# Mutating a nanobody against an aconitase X swivel domain

The target is an aconitase X swivel domain-containing protein from Actinomycetes, and the binder is a nanobody. All structures and binding effects here are computed, and none has been measured.

Target sequence: MAAERLRAVGQVAGTAEAEVVRLAEPVSFWGGVGRDGTISDVRHPDRGVGLAGRVLVTTSGRGSSSSSSVLAELIHAGVGPRAIVTSTPDAILVLGALVPALLYGEDVPVVVLAPEDLDRLVTGSRARVVATEREAWVDILT

Starting nanobody: QVQLQESGGGLVQAGGSLRLSCAASGNTSSLLAVGWYRQAPGKEREFVAAIVREGITLYADSVKGRFTISRDNAKNTVYLQMNSLKPEDTAVYYCASGNRKYWGQGTQVTVSS

Backbone model:
């Protein structure tokens, strides 16, 4: 009830509520995330963290269009993030979420928060991410 | 509310070109993406192309390289330029919002061999 609401800018429409995973740094889905949705990059501080069904909170994406394809495949396979929250608009993450939405109706919201608001989303808390065609926000539910 | 209106369909010979238009009215600032879909007789509706507000475009493999989606923000209109048309492109073409909540009425494209 006493949820705190953070104003966001919507990039991909949808609604999701799940546990937050806040990454220490961006991850490349190509080469850095395995087929089960777990960070596999040996150099990544969050190696071993599962993204499946979680609210992925990261400053930005990393990589190329191949990373968008991997993200799209993970979402379609049911092992991708359930929502994505960034502090910088990121075409790689937007495209990765948009493909399953347009092809299969699998909607994973993508929103942008101010950096100070992004820092309020901590791993283990719960959040609700909403992006409509008019507005977007993130509710901290803990 | 958003209303979408397609135009530009018609009959064309194989190898020809058509440009479809999708005019949006109402609260168009809310549109994050606009997509084109098509449905041939006896087939399921399929995705063709989309453009996101940030300018990102996406195409089905069957049309990549032949179709180009673009947007004129001043006119709130999305275009689908269809080149090198084939008989298998024959369908009713629909534009839709990215969340697929709002749909146009459709415009018929017929490609004769």

Numbering runs sequentially along each chain. The nanobody initially sits across a helical stretch of the target and a neighbouring strand and loops. On the helical side, its CDR2 residues Ala50, Val52, Ile56 and Leu58 meet target Leu102, Leu98, Ala91 and Val99, respectively. Framework Phe47 lies against target Leu102 and Leu103, while Tyr37 hydrogen-bonds to the Leu102 backbone.

In CDR1, Ser30 rests on target Glu133 and Arg134, and Leu32 covers target Gly10, Val12 and Ala13. Arg53 of CDR2 hydrogen-bonds to the target's Gly10 backbone. From CDR3, Asn99 hydrogen-bonds to target Glu133, and Arg100 reaches target Ala101 and Asp107.

Each mutant changes one nanobody residue in the template, meaning the best design so far.

## L31D

Q: What happens when Leu31 in CDR1 becomes aspartate?

A: L31D is predicted to be harmful. Leu31 only grazes target Glu133, yet the mutant has no reliable docking arrangement. Placing one acid near another may contribute, but losing the leucine itself could matter just as much.

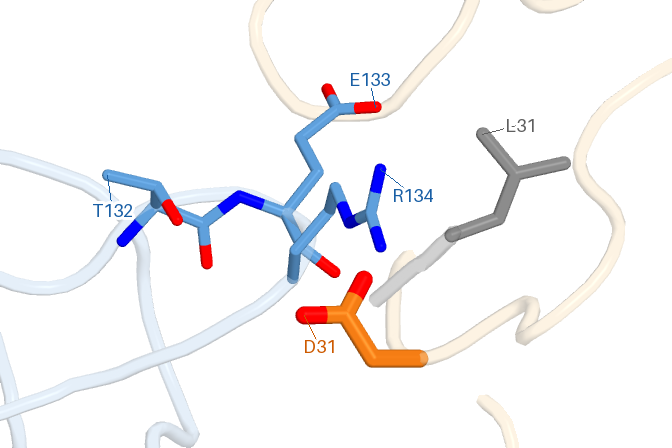
L31D overlaid on the template's pose, with the old side chain gray, the new one orange, and target Thr132, Glu133 and Arg134 blue. These views use one predicted model apiece and draw its polar contacts as dashes; the discussion ignores those that don't recur across predictions.

## R100G

Q: What is the effect of trading Arg100 in CDR3 for glycine?

A: The prediction is that R100G is harmful. Arg100 forms a salt bridge with target Asp107 and a hydrogen bond to the Ala101 backbone. Glycine has no side chain to supply either, and the mutant's placement becomes uncertain. Arginine's reach may help position this template.

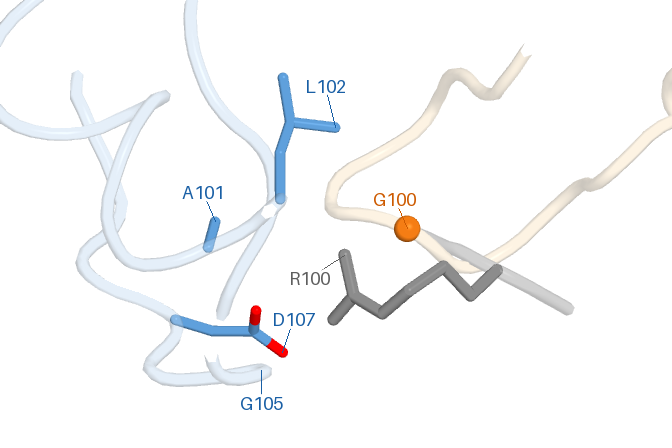
R100G with target Ala101, Leu102, Gly105 and Asp107.

## L31N

Q: How does a neutral amide fare at position 31?

A: L31N is also predicted to be harmful. Leucine's light touch on target Glu133 gives way to an unsettled complex. Asparagine is uncharged, so repulsion cannot be the general explanation at this position.

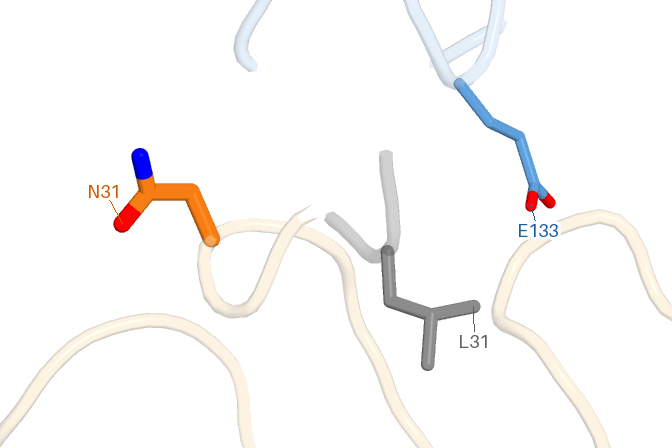
L31N overlaid on the template's pose, near target Glu133.

## L31R

Q: What about a positive charge there, with L31R?

A: Arginine is expected to be harmful to binding. It could in principle pair with target Glu133, which leucine merely brushes, but no dependable pose emerges. A nearby opposite charge does not guarantee a salt bridge.

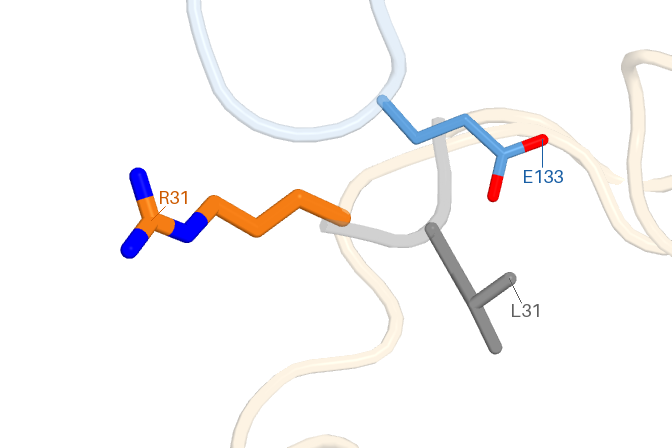
L31R overlaid on the template's pose, beside target Glu133.

## L31K

Q: How does lysine compare with the template's Leu31?

A: Like arginine, it is predicted to be harmful. L31K offers target Glu133 a flexible amine in place of a faint hydrocarbon contact, and the binding mode is left unresolved. Neither sign of charge appears to suit the position.

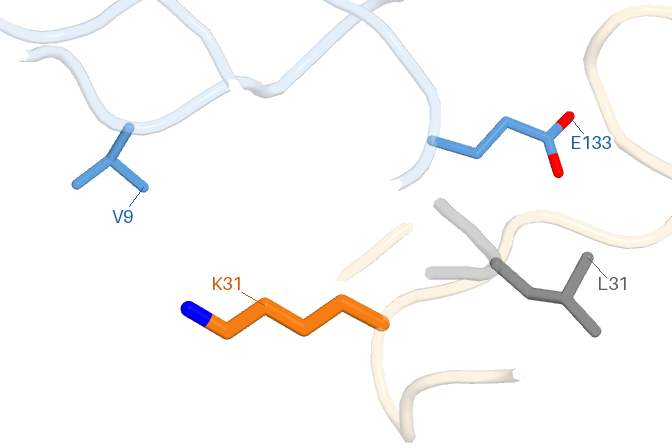
L31K overlaid on the template's pose, with target Val9 and Glu133.

## L32R

Q: One residue along CDR1, what does replacing Leu32 with arginine do?

A: This mutation is predicted to be harmful. Leu32 lies against target Gly10, Val12 and Ala13, whereas the arginine mutant cannot be placed with confidence. That nonpolar patch probably offers little compensation for stripping water from a charged group.

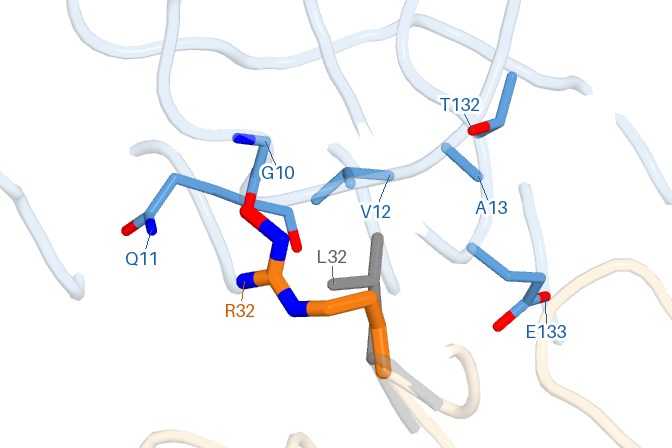
L32R with target Gly10, Gln11, Val12, Ala13 and Glu133.

## L31I

Q: What if Leu31 becomes its isomer, isoleucine?

A: Even L31I is predicted to be harmful. Size and hydrophobicity are preserved, but the docking becomes unreliable. Leucine's marginal contact with target Glu133 does not explain such sensitivity; perhaps its particular shape supports the conformation of CDR1.

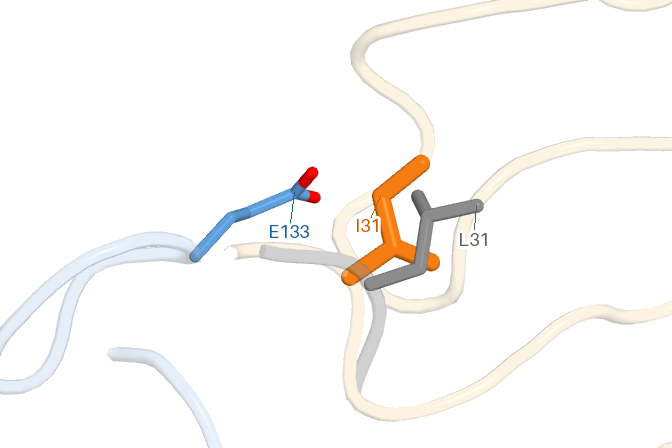
L31I overlaid on the template's pose, next to target Glu133.

## V52F

Q: How does CDR2 respond to phenylalanine in place of Val52?

A: The computed effect of V52F is harmful. Valine sits against target Leu98 in the helical stretch, and with phenylalanine no clear fit is found. Both are hydrophobic, so the likelier difficulty is room for the ring.

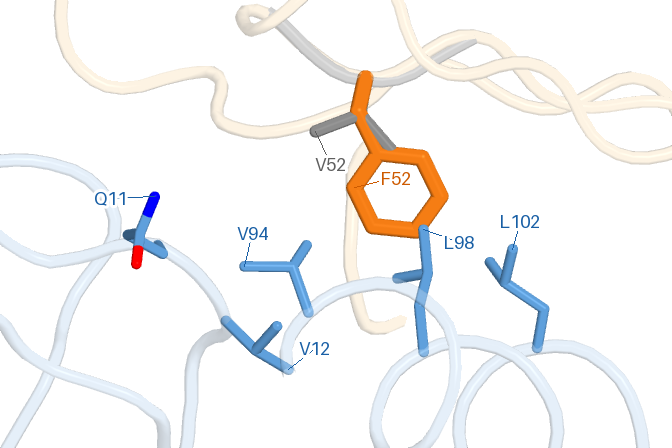
V52F overlaid on the template's pose, with target Val12, Val94, Leu98 and Leu102.

## L32W

Q: What comes of putting tryptophan at position 32?

A: L32W is predicted to be harmful. Leucine's fit on target Gly10, Val12 and Ala13 is not replaced by any trustworthy arrangement. Together with L32R, this suggests that the site favors a nonpolar side chain of moderate size.

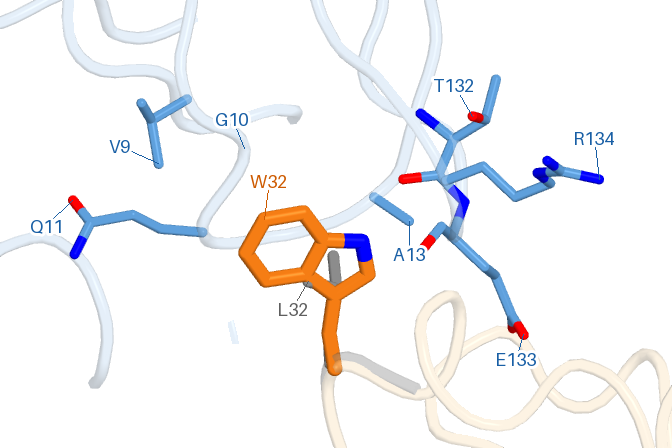
L32W overlaid on the template's pose, with target Gly10, Gln11, Ala13 and Glu133.

## A50F

Q: What follows when Ala50 in CDR2 grows into phenylalanine?

A: A harmful effect is predicted. Alanine's methyl group already meets target Leu102, and the mutant lacks a well-defined pose. With nanobody Tyr37 and Phe47 also gathered around that leucine, an extra ring probably crowds it.

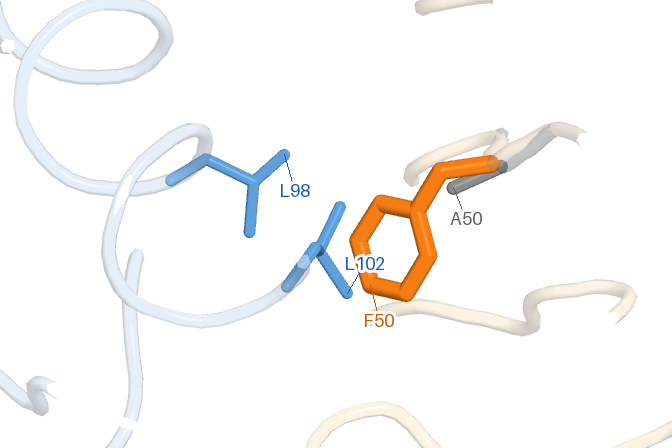
A50F overlaid on the template's pose, facing target Leu98 and Leu102.

## R100K

Q: How does lysine do as a substitute for Arg100?

A: R100K is predicted to be harmful. Arginine engages both target Asp107 and the Ala101 backbone, but the lysine mutant's position is in doubt. Charge alone seems insufficient here, perhaps because lysine lacks the reach and hydrogen-bonding geometry of the guanidinium group.

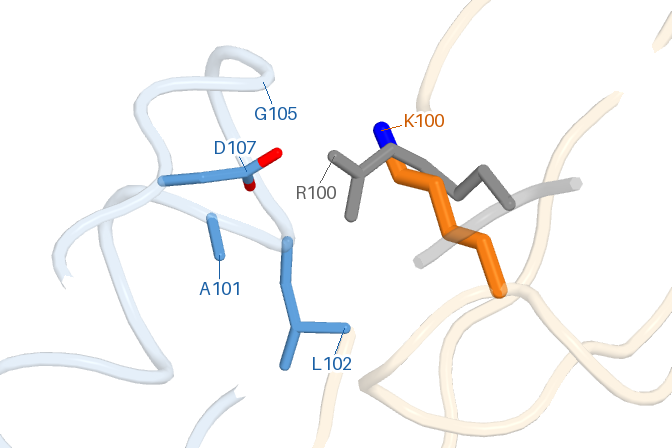
R100K with target Ala101, Leu102, Gly105 and Asp107.

## G98A

Q: What does adding a methyl group to Gly98 in CDR3 do?

A: G98A is predicted to be very helpful, and this mutant becomes the template. Glycine hardly reaches target Leu102, whereas alanine packs against it. The methyl plausibly fills a small gap, and it may also restrict the loop's flexibility.

Other contacts shift too. Nanobody Leu31 now rests on target Glu133, the Leu32 backbone hydrogen-bonds to that same residue, and Ile56 gains contact with target Leu95. Arg100 loses its salt bridge with target Asp107 and its bond to the Ala101 backbone, so those interactions are not essential to a good predicted interface.

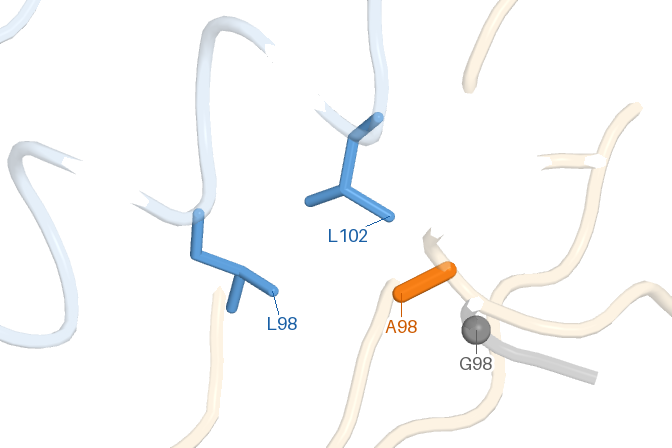
G98A with target Leu98 and Leu102.

## E54Q

Q: With Ala98 in place, what happens if Glu54 in CDR2 becomes glutamine?

A: E54Q is predicted to be very harmful. Glu54 only skims target Gly10 and Gln11, yet exchanging its acid for an amide leaves no convincing complex. The charge may matter indirectly, but these contacts do not account for the result.

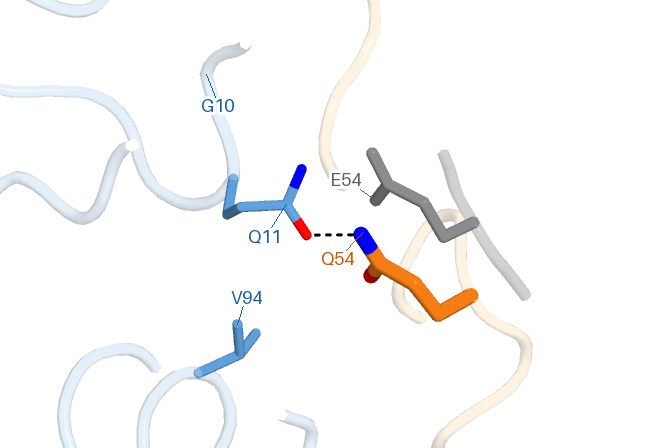
E54Q with target Gly10, Gln11 and Val94.

## L58W

Q: How does tryptophan fare in place of Leu58 in CDR2?

A: The predicted effect is severely harmful. In this template, Leu58 makes only glancing contact with target Val99 and Leu102, and the mutant has no secure placement. A loose contact need not mean there is space for a rigid indole ring.

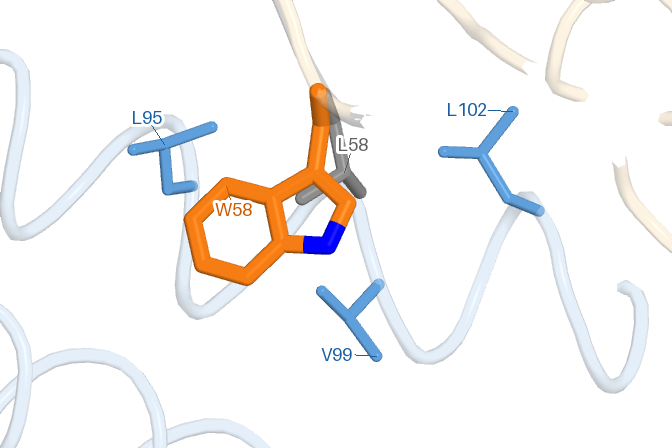
L58W overlaid on the template's pose, with target Leu95, Val99 and Leu102.

## A98Y

Q: What happens when Ala98 is enlarged to tyrosine?

A: A98Y is expected to be highly harmful. Alanine fits against target Leu102, while tyrosine yields no credible docking. Comparing glycine, alanine and tyrosine suggests a small cavity that accepts a methyl but not an aromatic ring.

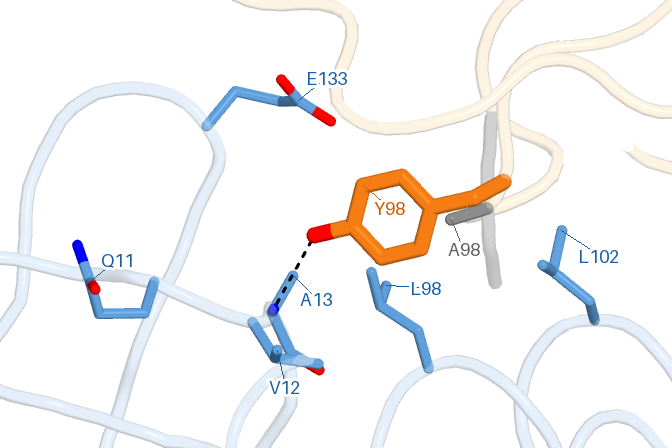
A98Y with target Val12, Ala13, Leu98, Leu102 and Glu133.

## T57F

Q: What is the effect of changing Thr57 in CDR2 to phenylalanine?

A: This change is predicted to be very harmful. Threonine scarcely meets target Leu95, and the mutant's orientation is uncertain. So slight a contact explains little, though the mutation might disturb neighbouring nanobody residues Ile56 and Leu58.

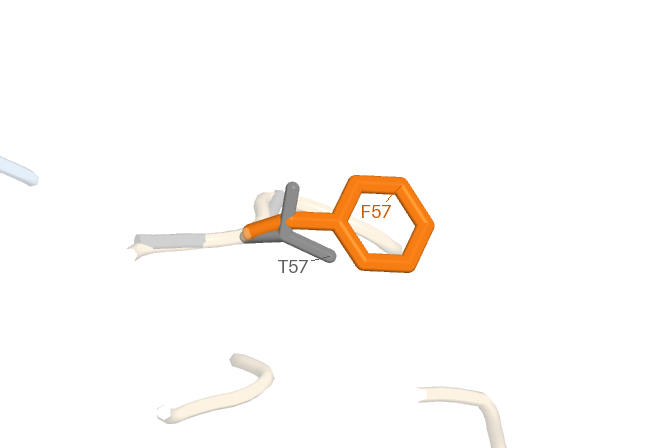
T57F overlaid on the template's pose, with no target residue close enough to be drawn.

## L32S

Q: What if Leu32 shrinks to serine?

A: Serine is predicted to be strongly harmful. Leu32 now spans target Gly10, Gln11, Val12 and Ala13, and its backbone bonds to Glu133. Serine could in principle keep that bond, but it offers little packing surface, and no reliable pose remains. With arginine and tryptophan also disfavored, leucine seems to match this patch in both size and chemistry.

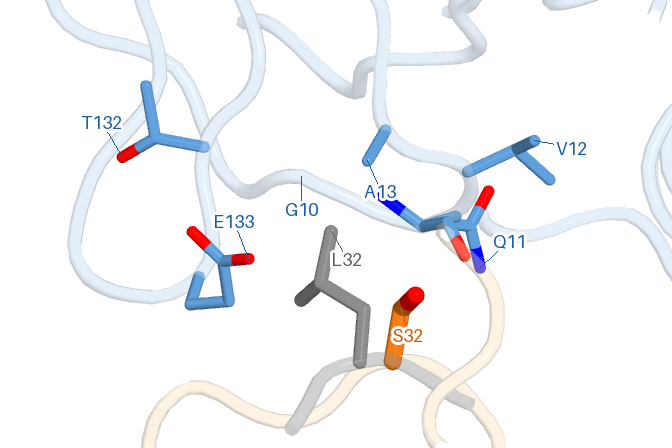
L32S with target Gly10, Gln11, Val12, Ala13 and Glu133.

## V52T

Q: What does threonine do in place of Val52 in CDR2?

A: V52T is predicted to be very helpful and is carried forward. In this template valine only lightly touches target Val94 and Leu98, and threonine does the same. Elsewhere, nanobody Arg100 loses a hydrogen bond it had formed to the target's Leu103 backbone. These contacts do not explain the gain. Unlike phenylalanine, threonine keeps valine's compact branched shape, and its hydroxyl may suit a loosely packed site.

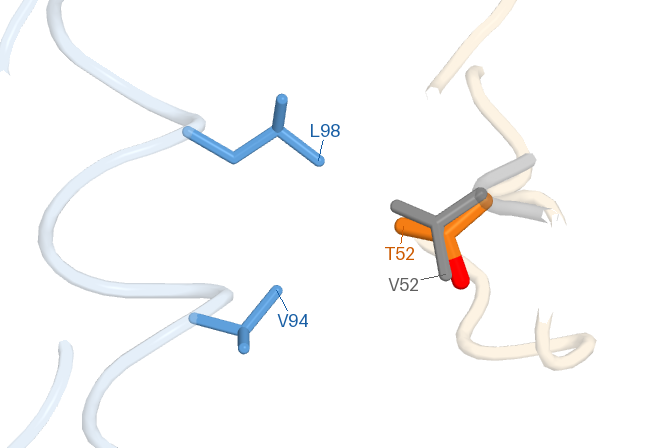
V52T with target Val94 and Leu98.

## What this target wants from a binder

The best design combines G98A and V52T. It has a confidently modelled interface and is predicted to bind far better than the starting nanobody.

Final nanobody: QVQLQESGGGLVQAGGSLRLSCAASGNTSSLLAVGWYRQAPGKEREFVAAITREGITLYADSVKGRFTISRDNAKNTVYLQMNSLKPEDTAVYYCASANRKYWGQGTQVTVSS

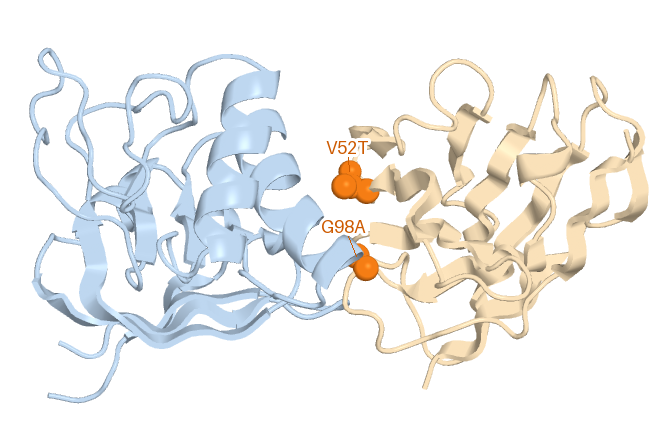
The whole final complex, with the target pale blue, the nanobody pale orange, and the G98A and V52T side chains as orange spheres.

The predictions favor a close, largely nonpolar fit along the target's helical stretch. Around target Leu102, nanobody Phe47 and the small Ala50 provide packing, while Tyr37 hydrogen-bonds to the backbone. Aliphatic side chains extend the fit, with Ile56 on target Ala91, Val94 and Leu95, and Leu58 on Val99. Alanine is preferred at nanobody position 98 and threonine at 52, although neither makes a substantial direct contact in the final model.

On the other side, the predictions favor leucine at both nanobody positions 31 and 32. Leu31 rests on target Glu133, and Leu32 covers Gly10 through Ala13 while its backbone bonds to Glu133. Nanobody Arg53 now also bonds to the Glu133 backbone.

They disfavor aromatic replacements at nanobody positions 32, 50, 52, 57, 58 and 98, and charged or polar replacements for the CDR1 leucines. Glu54 is best retained despite its faint contacts. So is Arg100, although its replacements were tested only in the starting design and its salt bridge is absent from the final one.